The binder, an antibody Fv, covered a broad face of a DUF3846 domain-containing protein: a short strand, the loops around it and parts of the neighbouring helices. Acidic side chains lay scattered there among exposed leucines and aromatic rings.

The target sequence: MKLYEVGCIVKDVQPKNGEKISLEEAQALVDGYVELVHLNDDNILLCDEEGLLKHKPINTLATIQARGLGWKGSYLVGSVLFLKDKEF

The starting design: VH: QVQLVQSGAEVKKPGASVKVSCKAFGYKFTHYNIHWVRQAPGQGLEWVGWINPKLALTRYAQKFQGRVTMTRDTSISTAYMELSRLRSDDTAVYYCARGDQYYPHTLDSWGQGTMVTVSS VL: DIQMTQSPSSVSASVGDRVTIACQASQYIDDFLNWYQQRPGKAPQLLIYAASNLQSGVPSRFSGSGSGTDFTLTINSLQPEDFATYYCQQGLSSLPTFGGGTKLEIK

Folding the sequences together gives this model.
């Protein structure tokens, strides 16, 4: 799974235990309560559910990546975690 | 064709609880949030909360914290809202609505509504 | 909480009129503003999402505009089926809130 941070930073991330990331791990990575968005049958993204309210900066690279996977929203803000649906 | 079908009308006394169901058809139930919105007679729309069916994560409006519980059964594509310690001002039509895939707080499909009457 | 204020609370108009309904957010919500129509005795229906995008199946006489805190819904050439109550709703936060509604009545 890949964590997209603001400033065009992409990190490979692995769950601490097995195949699935925990809610606590996901919330630490996005720095907030998790919002889950299904991109297609296999792929999801996680972001801060309050990121817009907190005025987090636009994540241009994450927005482009999400659109490449079928996302049709306006834009994403803050740190964004991309993973398979089965990994969460 | 997306459809949300709610359980029938309920009449309750103050202090009781009510549980309303919302069965989803025509889409992948776990991919979309389910919101609950109520409308007292002659009044506007009031958001109650939402549930993410994959995670069973919930968010509730502050005024309902401690009185509302939202659950789901993914095996029958059904969401539930339970409201406890009912008061006469809880008399309303209760709607379930689906959050959009990309705008999860945009309510793109609505159930028919369930009238809940609380009277002594 | 983000408070949504609609004006007017009611409006009387005739078939063929142009009607504009205003919605104001208590803080910046960018374009995360939705409009719903509720006909008497019916569930609400989504008309417009993200301030200006028409939901599928909505007639082109409906349009939305605005960003930030000030938004409008415009109905061009009002039809008999448009006499209903209209609600704005912010979807920026995970705790969405509705405006008080605008009732559109036939003159």
């Amino acid at each position: 799974m890949k964590l997209y941070e603001v400033g065009c930073i992409v990190k490979d991330v692995q769950p601490k235990n097995g195949e699935k990331i925990s809610l606590e791990e996901a919330q630490a990575l996005v720095d907030g309560y998790v919002e889950l968005v299904h991109l297609n049958d296999d792929n999801i993204l996680l972001c801060d559910e309050e990121g817009l309210l907190k005025h987090k900066p636009i994540n241009t690279l994450a927005t482009i990546q999400a659109r490449g996977l079928g996302w049709k929203g306006s834009y994403l803000v803050g740190s964004v975690l991309f993973l398979k649906d089965k990994e969460f | 064709q997306v459809q949300l079908v709610q359980s029938g009308a309920e009449v309750k006394k103050p202090g009781a609880s009510v549980k309303v169901s919302c069965k989803a058809f025509g889409y992948k139930f776990t991919h979309y949030n389910i919101h609950w919105v109520r409308q007292a007679p002659g009044q506007g729309l009031e958001w109650v909360g939402w549930i993410n069916p994959k995670l069973a994560l919930t968010r509730y409006a502050q005024k309902f914290q401690g009185r509302v519980t939202m659950t789901r059964d993914t095996s029958i594509s059904t969401a539930y809202m339970e409201l406890s310690r009912l008061r006469s001002d809880d008399t309303a039509v209760y709607y379930c609505a689906r959050g959009d895939q990309y705008y999860p707080h945009t309510l793109d499909s609505w159930g028919q509504g369930t009238m809940v009457t609380v009277s002594s | 909480d983000i408070q949504m204020t609609q004006s007017p609370s009611s409006v009387s108009a005739s078939v063929g009129d142009r009607v504009t309904i205003a919605c104001q957010a208590s803080q910046y919500i960018d374009d995360f503003l939705n409009w719903y129509q509720q006909r008497p005795g019916k569930a609400p229906q989504l008309l417009i999402y993200a301030a200006s995008n028409l939901q599928s199946g909505v007639p082109s006489r409906f349009s939305g505009s605005g960003s930030g805190t000030d938004f409008t819904l415009t109905i061009n050439s009002l039809q008999p089926e448009d006499f209903a109550t209209y609600y704005c709703q912010q979807g920026l936060s995970s705790l969405p809130t509705f405006g008080g509604g605008t009732k559109l009545e036939i003159k």

However plausible they seem, all the structures and binding effects here were computed, not measured. Binder residues carry H: or L: for the heavy or light chain, target residues have no prefix, and numbering is sequential along each chain.

At the start, CDR-H1 lay by H38 and D41, and CDR-H2 reached L23, L36, E49 and the target's C-terminus. CDR-H3 met the strand and the loop from G70 to S74, while the light chain covered L52, L53 and Y75.

Computed against the starting design, H:K54→Y with H:Y103→N and L:D30→F was strongly negative for binding. The lysine, in CDR-H2, had lain against L36 and F88, formed a salt bridge with D85 and hydrogen-bonded to the backbone of D85 and F88. H:Y103 in CDR-H3 had hydrogen-bonded to S74, and L:D30 in CDR-L1 to Y75. The variant could not be placed reliably on the target. Removing the positive charge beside D85 was a plausible cause, though any of the mutations could have contributed.

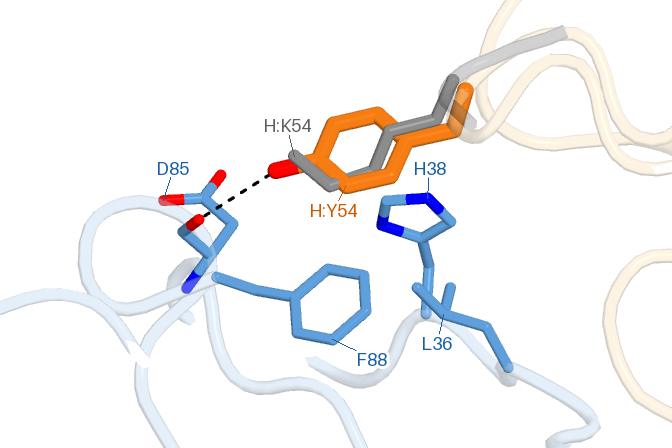
H:K54→Y beside L36, H38, D85 and F88, with the old side chain in gray, the new one in orange and target residues in blue. The close-ups each come from a single predicted structure, whose polar contacts are dashed; some don't hold up in repeat predictions, and the text doesn't count them.

Owing to L:F32→E, the modelled complex weakened greatly. This CDR-L1 phenylalanine had rested on L52, and without it no dependable pose emerged. Glutamate probably suited the spot badly because it put a charge, which is costly to shield from water, against a hydrophobic side chain.

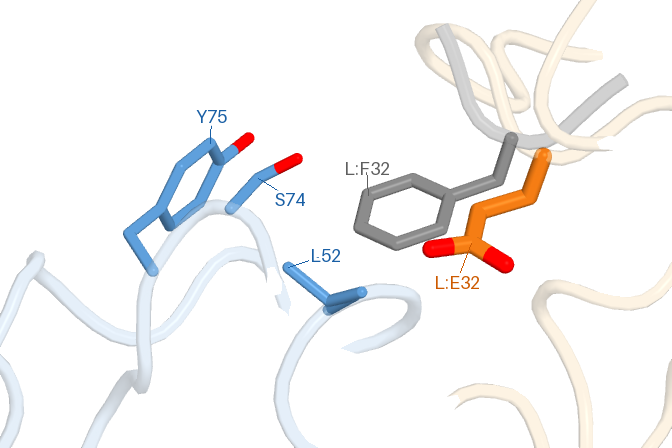
L:F32→E with the target's L52, S74 and Y75.

Once H:T30→Y, H:R59→V and L:L92→I were introduced, the predicted interaction weakened sharply. H:T30 in CDR-H1 had only grazed H38, but H:R59 in CDR-H2 had lain against Y33 and paired with E49, and L:L92 in CDR-L3 had nestled against L52 and L53. Valine could not keep the salt bridge, and isoleucine, branching nearer the backbone, may have fitted the leucines less well. With the pose uncertain and the mutations combined, the blame could not be divided.

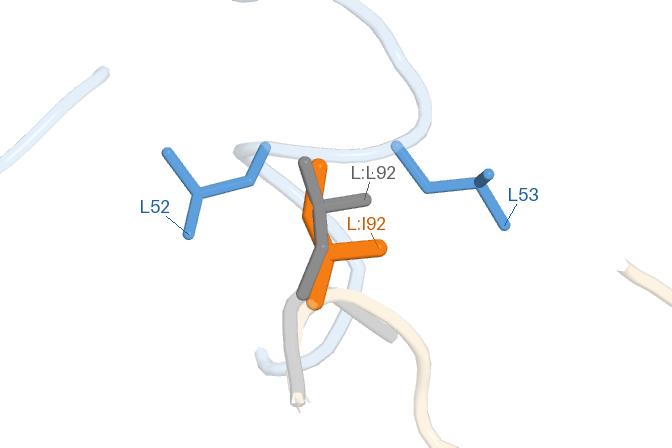
L:L92→I near L52 and L53, with the variant laid onto the earlier design's pose.

H:Y102→L with L:S93→G: a much worse binder in the prediction. The CDR-H3 tyrosine had lain along G70, W71 and K72 and hydrogen-bonded to the G70 backbone, whereas the CDR-L3 serine had merely brushed L53. No trustworthy pose remained. Leucine may have been a poor substitute for a broad ring, and glycine may also have loosened CDR-L3.

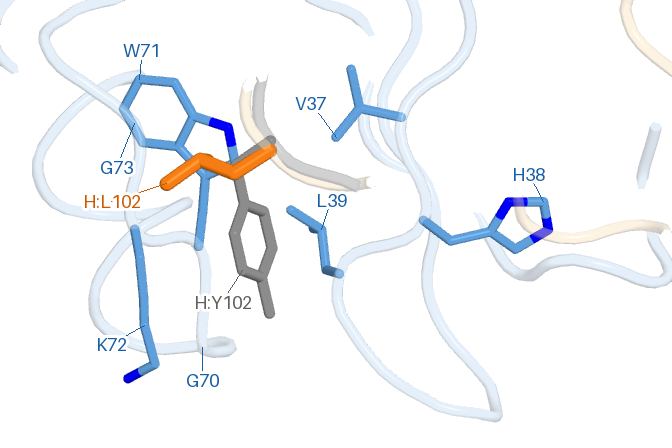
H:Y102→L, laid onto the earlier design's pose, with target residues V37 to L39 and G70 to G73.

Should the binder carry L:Q27→L, the prediction ran, its affinity would hold about steady. The glutamine, in CDR-L1, had scarcely reached L53, and the leucine found no lasting contact. Added hydrophobicity at the rim apparently offered little, and the starting design remained the running best.

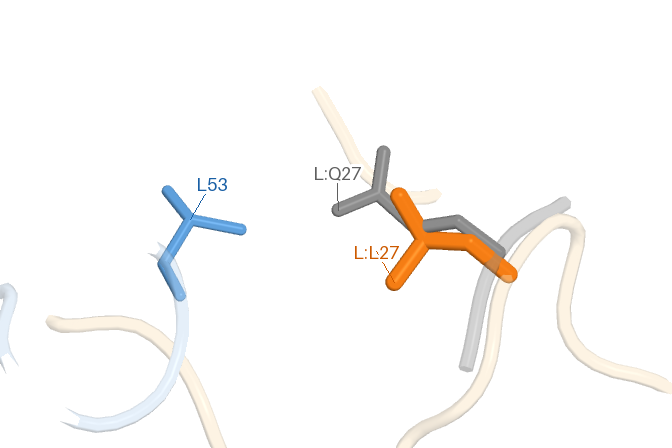
L:Q27→L and the target's L53.

Computed against the running best, L:F32→V was strongly negative for binding. The ring that had covered L52 was gone, and the binder had no well-defined placement. Since valine is nonpolar too, hydrophobic character alone seemed insufficient here; reach or shape probably mattered as well.

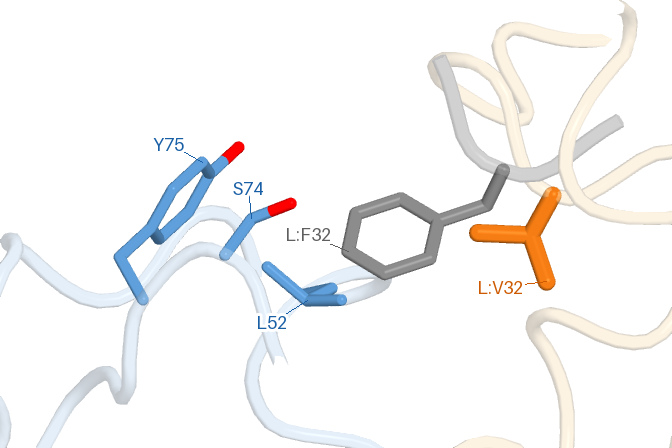
L:F32→V alongside L52, S74 and Y75.

With H:H105→K, the modelled complex stayed about as strong as before. This CDR-H3 position exchanged a hydrogen bond to E35 for a salt bridge, and H:Y103 came to rest on L52. Meanwhile H:R59 stopped packing against E49, and H:Q101 and H:Y102 lost their hydrogen bonds to the backbone of H38 and G70, respectively. Gains and losses may have cancelled, and the mutation was not kept.

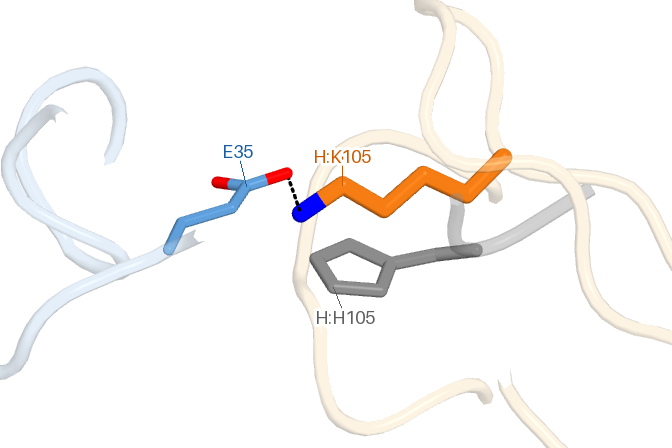
H:H105→K and the target's E35.

Once H:N52→E and H:D100→N were introduced, the predicted interaction strengthened. The contacts did not explain why. Position H:52 in CDR-H2 only skimmed L36 before and after, H:100 in CDR-H3 had no stable partner on the target in either form, and H:L55 actually lost its packing against L36. Both mutations were carried forward in the new running best.

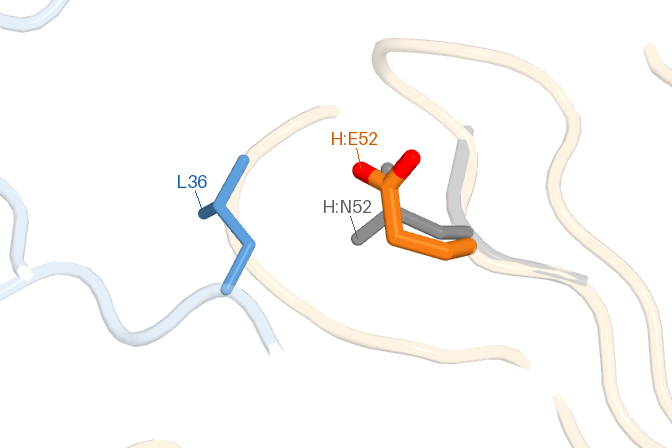
H:N52→E and the target's L36.

H:P104→N, H:H105→K and L:S93→F: a far worse predicted binder. Locally each looked attractive. The CDR-H3 residues, both only marginally touching E35 in the running best, now gave it a hydrogen bond and a salt bridge, and the CDR-L3 phenylalanine settled on L53. Elsewhere, however, H:K54 came off L36, L:L92 came off L53, and H:Q101 lost its bond to the H38 backbone. Perhaps the proline had held the loop in shape, or the new ring displaced its neighbour.

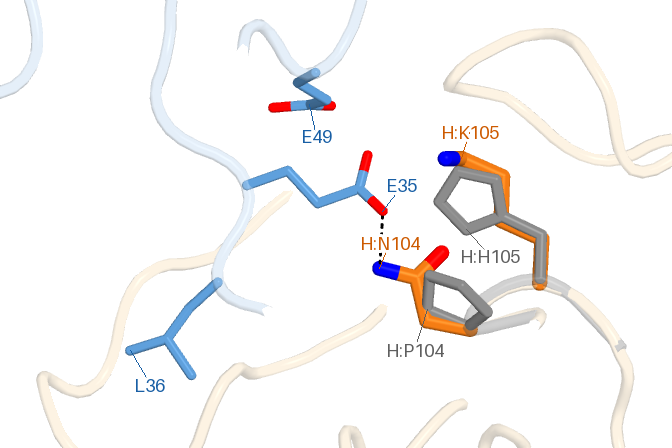
H:P104→N and H:H105→K with E35, L36 and E49.

Were the binder to carry H:R59→P, its affinity was expected to fall steeply. The arginine's contact with Y33 and salt bridge to E49 disappeared, the proline held on to nothing, and the binder adopted a different pose. As with the earlier valine, the lost charge was a likely factor, and proline may also have distorted the backbone.

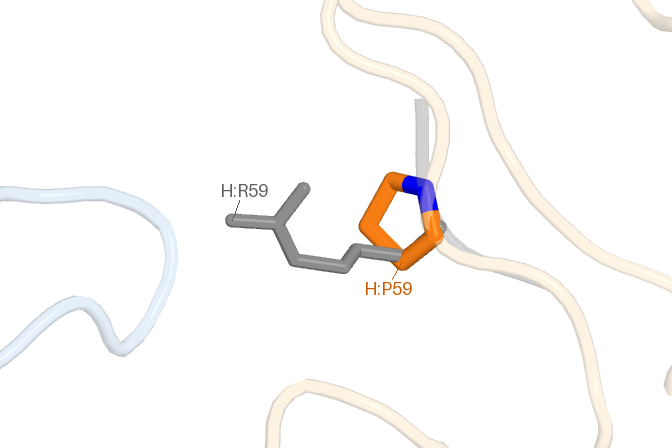
H:R59→P, with the old binder laid onto the new pose and no target residue near enough to draw.

Computed against the running best, L:F32→L was negative for binding. Leucine made only glancing contact with L52, where the ring had packed against it. The setback was milder than those with glutamate or valine, consistent with a longer nonpolar side chain partly replacing an aromatic face.

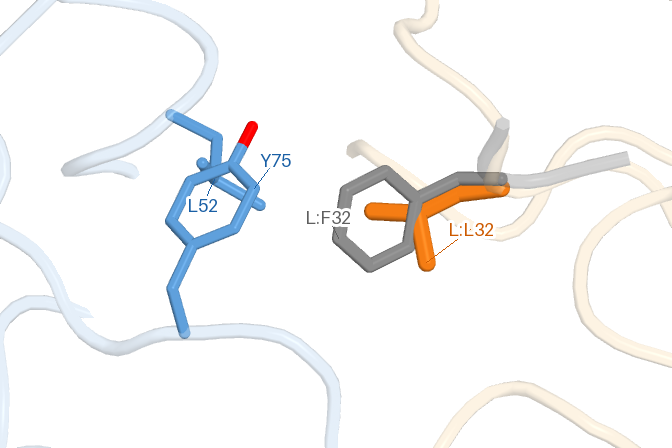
L:F32→L with L52 and Y75.

Owing to H:K54→D, H:Y102→I and L:D31→L, the modelled complex weakened severely, leaving no reliable pose. Aspartate reversed the charge that had paired with D85, probably creating repulsion, and isoleucine removed the ring from W71 and K72. L:D31 in CDR-L1 had hardly touched S74, so the heavy-chain mutations were the likelier culprits, although neither was tested alone.

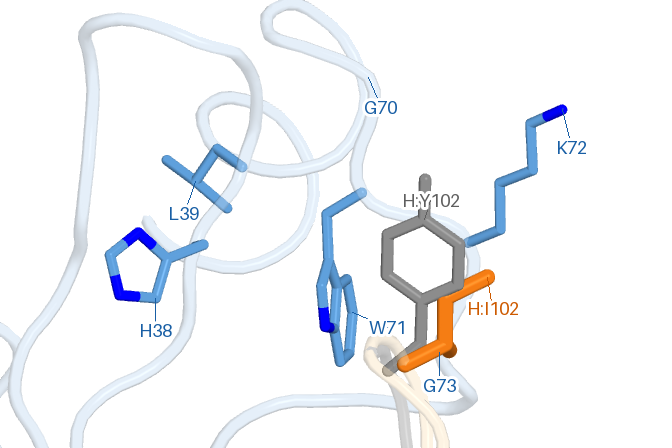
H:Y102→I, laid onto the earlier design's pose, with H38, L39 and G70 to G73.

Once H:L57→H, H:Y102→V and H:Y103→Q were introduced, the predicted interaction became far weaker. The CDR-H2 leucine had rested on L23, while the adjacent tyrosines had spread over W71, K72 and G73 and hydrogen-bonded to G70 and S74. The variant's placement was uncertain. Stripping both rings from CDR-H3 plausibly hurt, as might setting a more polar histidine against L23.

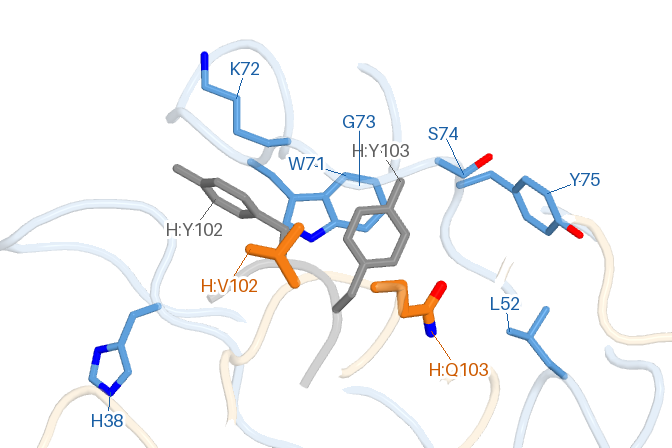
H:Y102→V and H:Y103→Q with H38, L52 and W71 to Y75.

L:D31→E: a better binder, as modelled. Where aspartate had only just reached S74, glutamate hydrogen-bonded to it, and neighbouring L:F32 gained packing against S74 and Y75. The charge was unchanged, so the extra methylene presumably supplied the needed reach. This mutation joined the running best.

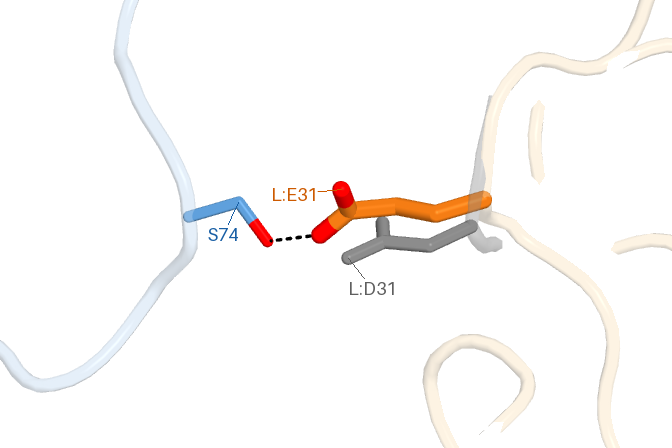
L:D31→E and the target's S74.

Should the binder carry H:L57→M, H:H105→R and L:F32→W, its computed affinity would rise. Methionine kept the contact with L23, arginine turned a hydrogen bond with E35 into a salt bridge, and tryptophan covered L52 and Y75, though no longer S74. H:P104 settled onto L52, while H:Y102 and H:Y103 lost hydrogen bonds to the target backbone and H:Y103 left G73. The larger ring and the charge pair may both have helped, but neither was isolated, and lysine had made that salt bridge without benefit. All three mutations were kept.

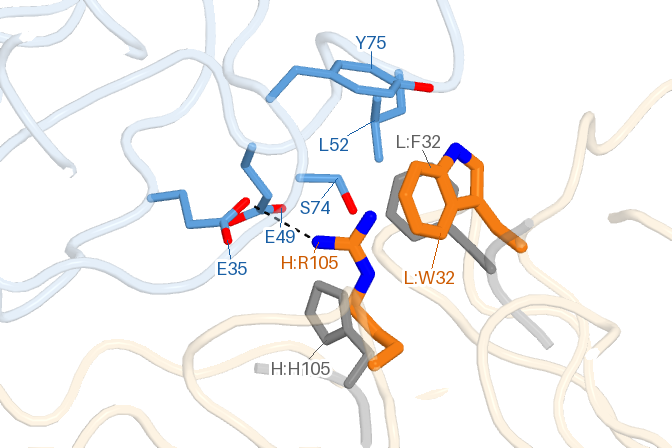
L:F32→W and H:H105→R with E35, E49, L52, S74 and Y75.

That variant was the best overall, predicted to bind far better than the start through a confidently modelled interface. It carried H:N52→E, H:L57→M, H:D100→N, H:H105→R, L:D31→E and L:F32→W.

Its sequence: VH: QVQLVQSGAEVKKPGASVKVSCKAFGYKFTHYNIHWVRQAPGQGLEWVGWIEPKLAMTRYAQKFQGRVTMTRDTSISTAYMELSRLRSDDTAVYYCARGNQYYPRTLDSWGQGTMVTVSS VL: DIQMTQSPSSVSASVGDRVTIACQASQYIDEWLNWYQQRPGKAPQLLIYAASNLQSGVPSRFSGSGSGTDFTLTINSLQPEDFATYYCQQGLSSLPTFGGGTKLEIK

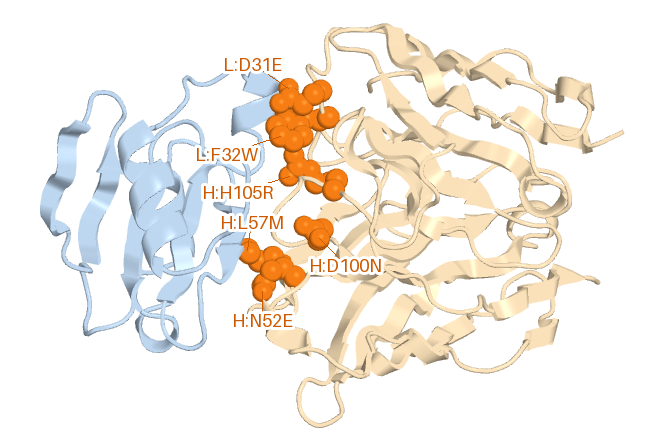
The whole final complex, with the target in pale blue, the binder in pale orange and the side chains that differ from the start as orange spheres.

The predictions favored long, positively charged side chains facing the target's acids: H:K54 at D85, H:R59 at E49 and H:R105 at E35, with the untested H:K28 at D41. On the nonpolar patches they favored a large aromatic at L:32 over L52 and Y75, tyrosine at H:102 along W71 to G73, leucine at L:92 against L52 and L53, and leucine or methionine at H:57 against L23. Glutamate outdid aspartate at L:31, bonding first to S74 and, in the final design, to Y75. H:E52 and H:N100 helped as a pair, for no visible reason.

The clearest things to avoid were a smaller or charged residue at L:32 and proline at H:59. Replacing H:K54, H:Y102, H:Y103, H:P104 or L:L92 also fared badly, though only ever in combination with other mutations. A new salt bridge or hydrophobic contact did not by itself ensure better predicted binding, and had to be weighed against what shifted elsewhere in the interface.